The target was a bacterial galactosyldiacylglycerol synthase, or possibly one domain of it: MLVRLYDAETGALIGTLNEVQFRALQEAFEEESAEDQDYYIHRDALHLIQDDTVVALLTQALGDRDEMDIRWEMVSG

The starting binder was a nanobody, numbered here sequentially along its chain: QVQLVESGGGLVQPGRSLRLSCAASGYSFAFYRMAWYRQAPGKQRELVASIFKNGGAYYADSVKGRFTISRDNGKNTVYLQMNSLKPEDTAVYYCNVLGRRYWGQGTQVTVSS

In silico complex, binder last:
Amino acid sequence: MLVRLYDAETGALIGTLNEVQFRALQEAFEEESAEDQDYYIHRDALHLIQDDTVVALLTQALGDRDEMDIRWEMVSG
Amino acid sequence: QVQLVESGGGLVQPGRSLRLSCAASGYSFAFYRMAWYRQAPGKQRELVASIFKNGGAYYADSVKGRFTISRDNGKNTVYLQMNSLKPEDTAVYYCNVLGRRYWGQGTQVTVSS
Repeated sequence: MLVRLYDAETGALIGTLNEVQFRALQEAFEEESAEDQDYYIHRDALHLIQDDTVVALLTQALGDRDEMDIRWEMVSG
Repeated sequence: QVQLVESGGGLVQPGRSLRLSCAASGYSFAFYRMAWYRQAPGKQRELVASIFKNGGAYYADSVKGRFTISRDNGKNTVYLQMNSLKPEDTAVYYCNVLGRRYWGQGTQVTVSS
């Protein structure tokens, strides 16, 4: 299972996560259901994600911003 | 229509205590990690503490040992007990549903002699 992350405002691809990486993202933000396919990311909350690769991807995607919304989608196949 | 309402702020002398509350409605509170942030004049909003749905907590180094975050899932409320307050704790304190763009309006805490 792979998951693609996108910047919700620009539509740009942030990166692709494997199952372990995606679970680290979910664990940090504890979502209600799988139908919630977006997260609000504040710069000061990034370190709460327990996976260095995910933190690096989101840090780069965030750039100079203090906050962003991201969307995820499951890759079929 | 998510609502987060902070309360409990005020003006206190250094070394005193305050307890902040955040009453939440409009979502399944018990399933979300909750956070307190603060913003001092001219500074960026910073994460102060967060709490897992089951009660585990994170604290910023600047408040560790002085502040305690807690939650009551039966009352849809998260708390911040702030002890040994210092002038540098002066800020507007905001409640947030971690991972969501749901913010309260904030409550002012001022620590001054």

All structures and changes in binding were computed, not measured.

## Variant 1: position 101

The first mutation was R to I at position 101, in the binder's CDR3. The arginine lay against target Y40 and formed salt bridges with E67 and D69. Predicted affinity fell sharply from that of the starting design, which remained the reference. No reliable pose emerged, probably because isoleucine could not pair with the two carboxylates.

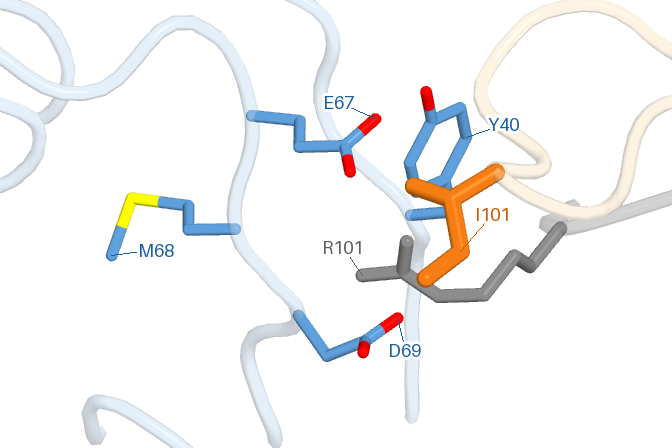
R to I at position 101, overlaid on the reference pose, with the old side chain gray, the new one orange and target Y40, E67 and D69 blue. Here and below, any dashes link polar atoms that lie close in one sampled model; only those that persist from model to model count as bonds in the text.

## Variant 2: position 33

In CDR1, the mutation was R to Y at position 33. The arginine contacted target E30 and L48, with a backbone hydrogen bond to E30. Predicted binding was weaker, and the model could not place the binder confidently. A rigid ring may have fitted poorly where a flexible chain had lain.

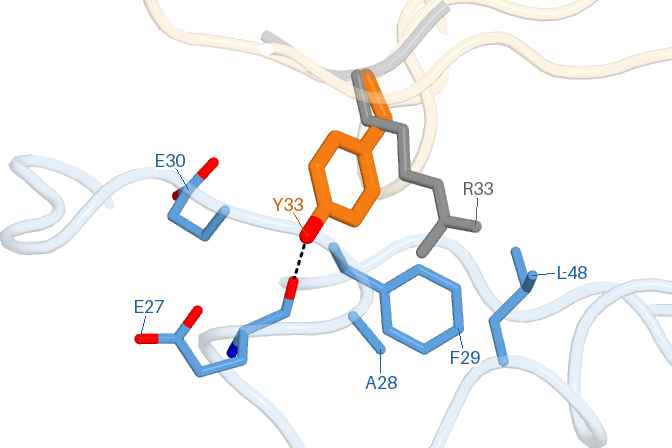
R to Y at position 33, beside target F29, E30 and L48.

## Variant 3: position 99

This variant carried G to R at position 99, where the CDR3 glycine made a main-chain hydrogen bond with target Y40. Predicted affinity was essentially unchanged, and the mutation was not retained. The arginine kept that bond, leaned on target F29 and Y39, formed a salt bridge with D36 and bonded to the D38 backbone. Why these additions brought no gain was unclear.

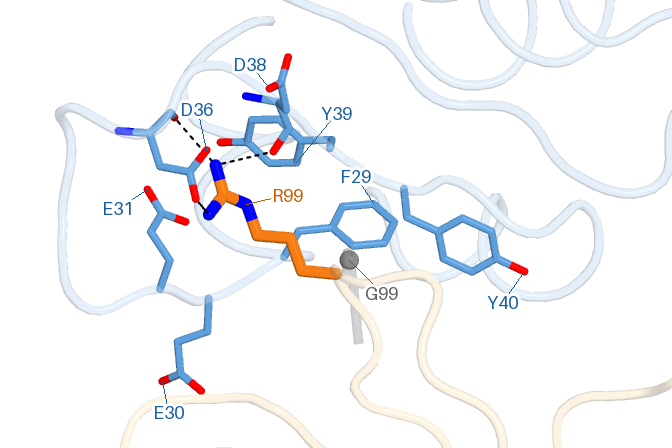
G to R at position 99, with target F29, D36, D38, Y39 and Y40.

## Variant 4: position 32

The mutation Y to F at position 32 altered a CDR1 residue that only grazed target F29 and E30. The predicted effect was neutral, so the reference stood. Phenylalanine still brushed E30, and the missing hydroxyl had apparently contributed little.

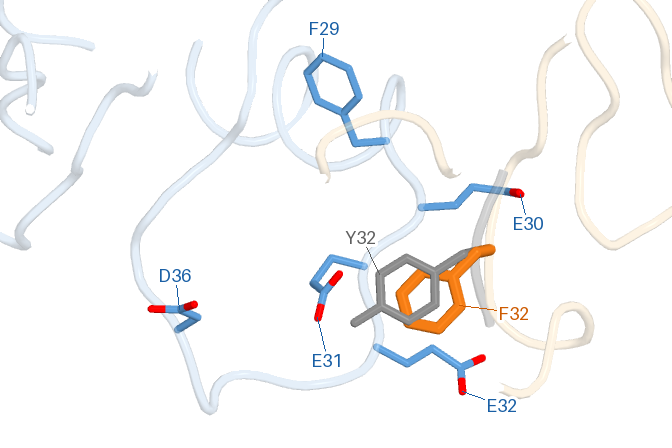
Y to F at position 32, near target F29 and E30.

## Variant 5: positions 32, 33 and 100

Y to F at position 32 was combined with R to L at positions 33 and 100. Binder Y32 and R33 both met target E30, while R100 formed a salt bridge with target D36 and bonded to the D38 backbone. The combination was computed to be strongly unfavorable and gave no dependable pose. Since the first mutation had been neutral alone, suspicion fell on the leucines, including the loss of a partner for D36.

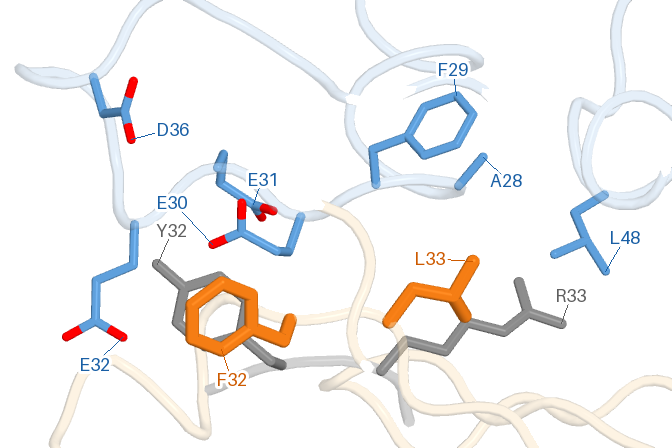
R to L at position 33 and Y to F at position 32, near target F29, E30 and L48.

## Variant 6: positions 33, 100 and 101

The mutations were R to Y at position 33, R to I at position 100 and R to K at position 101. These arginines had engaged target E30, D36 and the E67/D69 pair, respectively. By the model, the variant was much less likely to bind, and its pose was uncertain. Losing the D36 salt bridge may have compounded the tyrosine's cost; the lysine could not be judged separately.

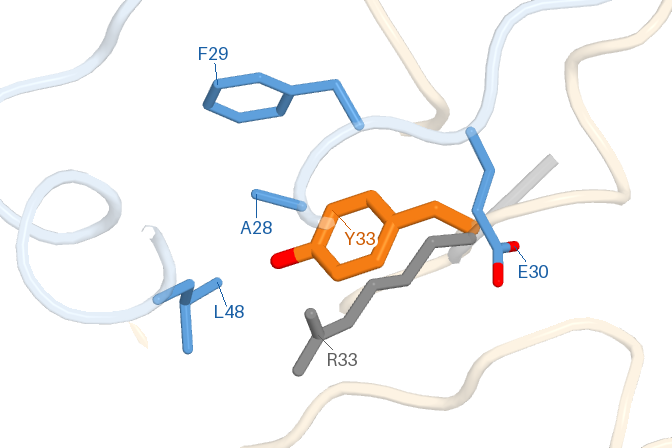
R to Y at position 33, overlaid on the reference pose beside target E30 and L48.

## Variant 7: positions 28, 58 and 101

Here the binder carried S to F at position 28, Y to R at position 58 and R to F at position 101. S28 had no stable contact, Y58 bonded to target H47 and touched L48, and R101 bridged target E67 and D69. Predicted binding was far weaker, with no trustworthy pose. As in variant 1, removing the charge at position 101 was a plausible cause, though not isolated here.

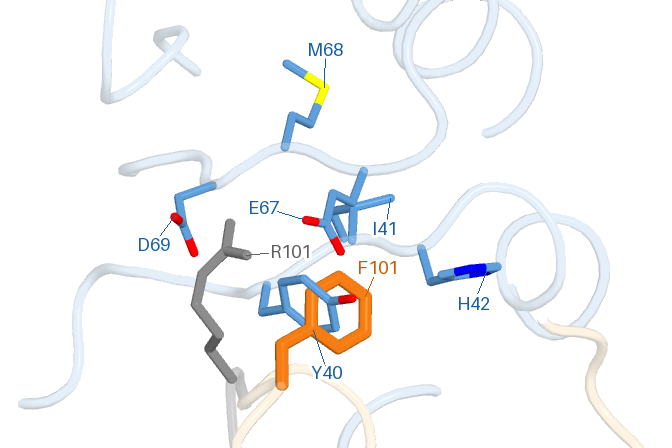
R to F at position 101, overlaid on the reference pose near target Y40, E67 and D69.

## Variant 8: position 53

In CDR2, the mutation was K to H at position 53. The lysine rested on target E30 and made a backbone hydrogen bond with it. Predicted affinity held level, and the reference was kept. Histidine preserved both interactions and added a hydrogen bond to E30, suggesting that a full positive charge was unnecessary here.

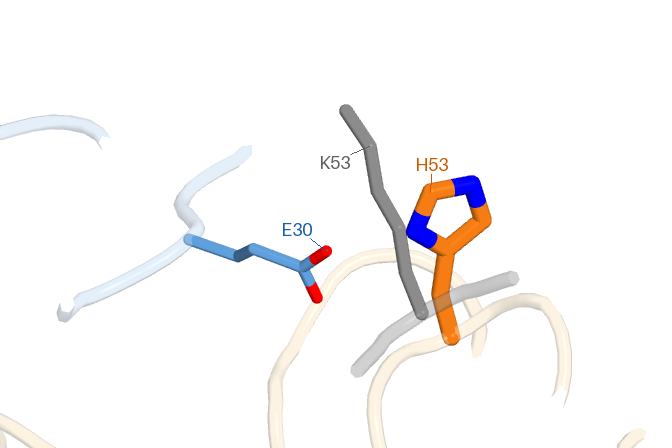
K to H at position 53, next to target E30.

## Variant 9: positions 33, 53 and 100

This variant joined R to G at position 33, K to Y at position 53 and R to K at position 100. Binder R33 and K53 had both contacted target E30, and R100 had held target D36 and D38. Predicted affinity rose greatly, and the variant became the reference.

Binder G33 and F31 now made main-chain hydrogen bonds with target F29 and E31, respectively. Y53 spread across target E27, E30 and E31, K100 preserved the arginine's interactions, and F52 met target L48. Glycine may have let CDR1 approach while tyrosine supported it, but no mutation could be credited alone.

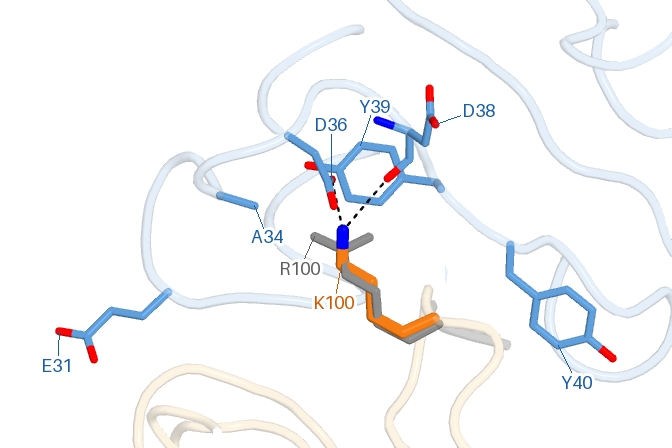
R to K at position 100, with target D36 and D38.

## Variant 10: positions 33, 53 and 99

The mutations were G to A at positions 33 and 99 and Y to S at position 53. The glycines had bonded to the backbones of target F29 and Y40, and the tyrosine had covered E27, E30 and E31. The predicted effect was strongly negative.

Binder A99 kept its bond, but A33 and S53 bonded to target E30, and both new CDR1 backbone bonds disappeared. Binder Q44 also lost target D66, and R101 its salt bridge with E67. The added methyl at 33 or the missing ring at 53 may have displaced CDR1.

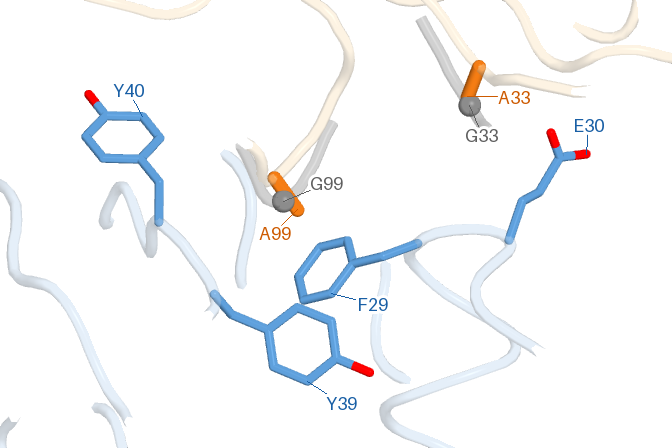
G to A at positions 99 and 33, near target F29, E30 and Y40.

## Variant 11: positions 52, 53 and 58

CDR2 received F to Y at position 52, Y to K at position 53 and Y to A at position 58. F52 had touched target L48, Y53 the E27/E30/E31 patch, and Y58 both H47 and L48. The set was computed to be highly unfavorable. Binder Y52 bonded to the target A28 backbone and K53 formed a salt bridge with target E32, but A58 scarcely reached L48. Both CDR1 backbone bonds were lost, probably outweighing the new contacts.

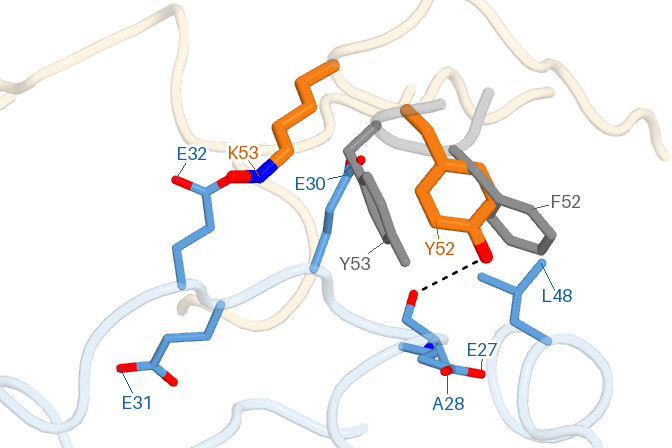
Y to K at position 53 and F to Y at position 52, among target A28, E30, E32 and L48.

## Variant 12: position 52

The single mutation F to Q at position 52 replaced the binder ring resting on target L48. Predicted binding was stronger, and this variant became the reference. Glutamine only skimmed target E27, A28 and L48, so the contacts did not explain the gain.

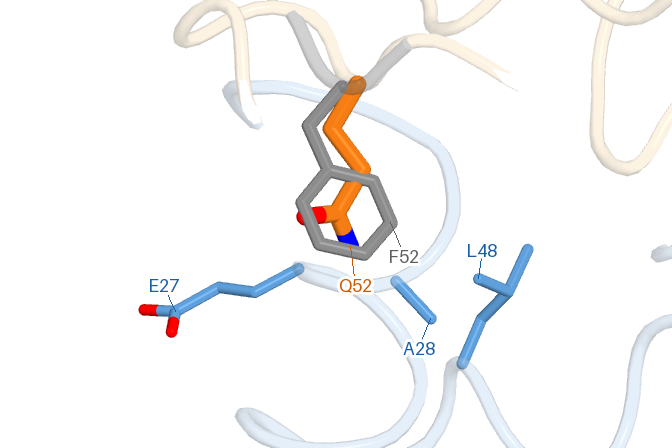
F to Q at position 52, near target E27, A28 and L48.

## Variant 13: position 53

The mutation Y to R at position 53 exchanged the ring covering target E27, E30 and E31 for a charged chain. Predicted affinity fell steeply. Arginine engaged only E30, and binder F31 and G33 lost their backbone bonds. Despite the acidic surroundings, the broad ring seemed more useful than a positive charge.

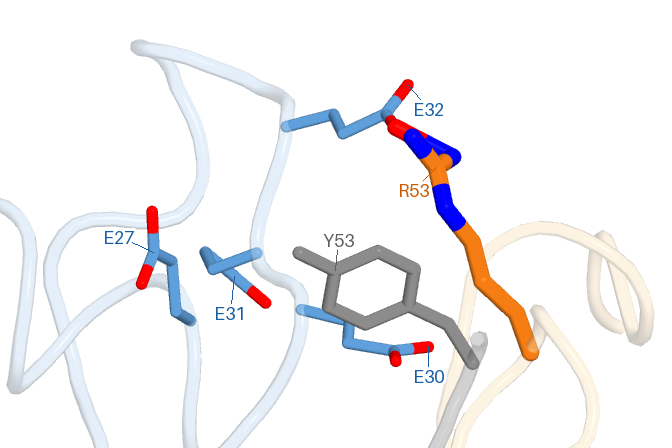
Y to R at position 53, facing target E27, E30 and E31.

## Variant 14: position 53

Y to K at position 53 restored the original residue in place of the tyrosine spanning the same three target glutamates. The model made this variant far less likely to bind. Lysine touched only E30, and both CDR1 backbone bonds vanished again. With G33 present, the tyrosine apparently helped hold the neighboring loop against the target.

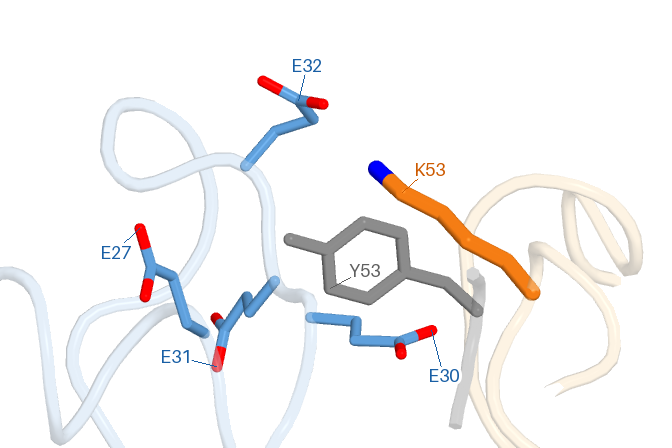
Y to K at position 53, beside target E27, E30 and E31.

## Variant 15: positions 27, 31 and 58

The mutations were Y to M at position 27, F to L at position 31 and Y to R at position 58. Binder Y27 had no lasting contact, F31 bonded to the target E31 backbone, and Y58 lay on target H47 and L48. The predicted effect was positive, and all three entered the reference.

Binder L31 kept the backbone bond and added packing against target E31 and E32. R58 bonded to the H47 backbone while still touching L48, and M27 stayed clear of the target. Either set of new contacts could have helped.

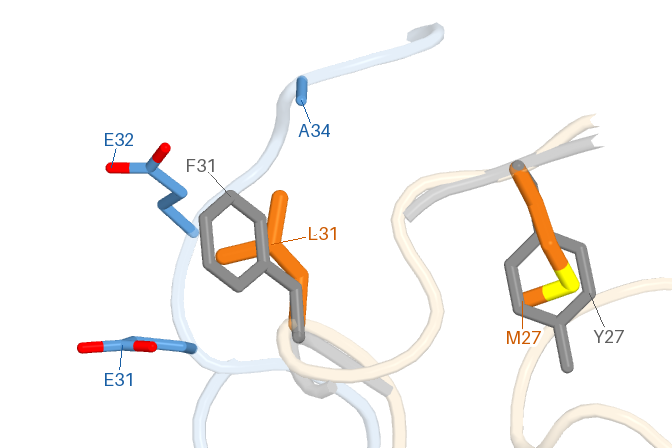
F to L at position 31 and Y to M at position 27, with target E31, E32 and A34.

## Variant 16: position 99

The mutation G to P at position 99 altered the binder residue paired with the target Y40 backbone. It was computed to be severely unfavorable, and no credible pose was found. Arginine and alanine had both preserved the pairing, so proline's missing amide hydrogen and constrained backbone were likelier causes than its size.

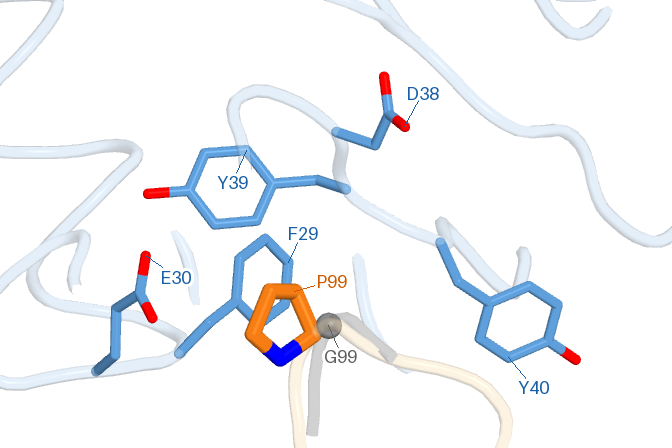
G to P at position 99, overlaid on the reference pose near target F29, Y39 and Y40.

## The resulting design

Variant 15 was the best overall, with a confidently modelled interface and far stronger predicted binding than the start: QVQLVESGGGLVQPGRSLRLSCAASGMSFALYGMAWYRQAPGKQRELVASIQYNGGARYADSVKGRFTISRDNGKNTVYLQMNSLKPEDTAVYYCNVLGKRYWGQGTQVTVSS

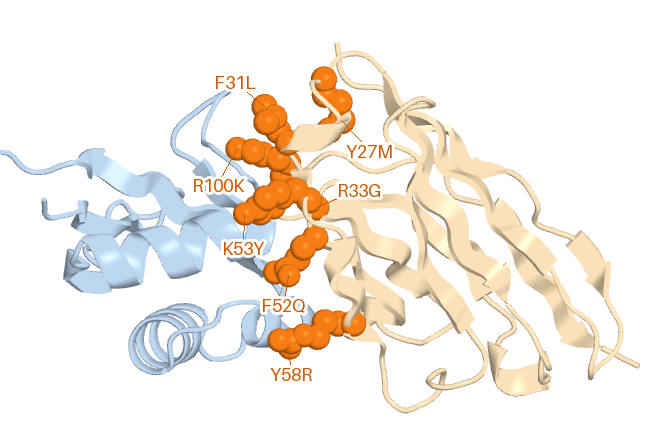
The final complex, with the target pale blue, the binder pale orange and side chains that differ from the start as orange spheres.

The predictions favored backbone pairing between binder positions 31, 33 and 99 and target E31, F29 and Y40, respectively. The preferred arrangement combined glycine at 33 with tyrosine at 53, lying across target E27, E30 and E31. Positive charge suited CDR3, with K100 facing target D36 and R101 facing E67 and D69.

Around these, binder L98 covered target F29 and L48, while framework Y37 and W103 met target H42 and Y40, although none was varied. Glutamine was preferred to phenylalanine at binder position 52, and L31 and R58 were favored as part of a group.

The predictions argued against proline at 99, hydrophobic replacements at 101 and probably 100, tyrosine at 33, and trading Y53 for lysine or arginine. On this acidic target, positive charge appeared to help only at particular sites.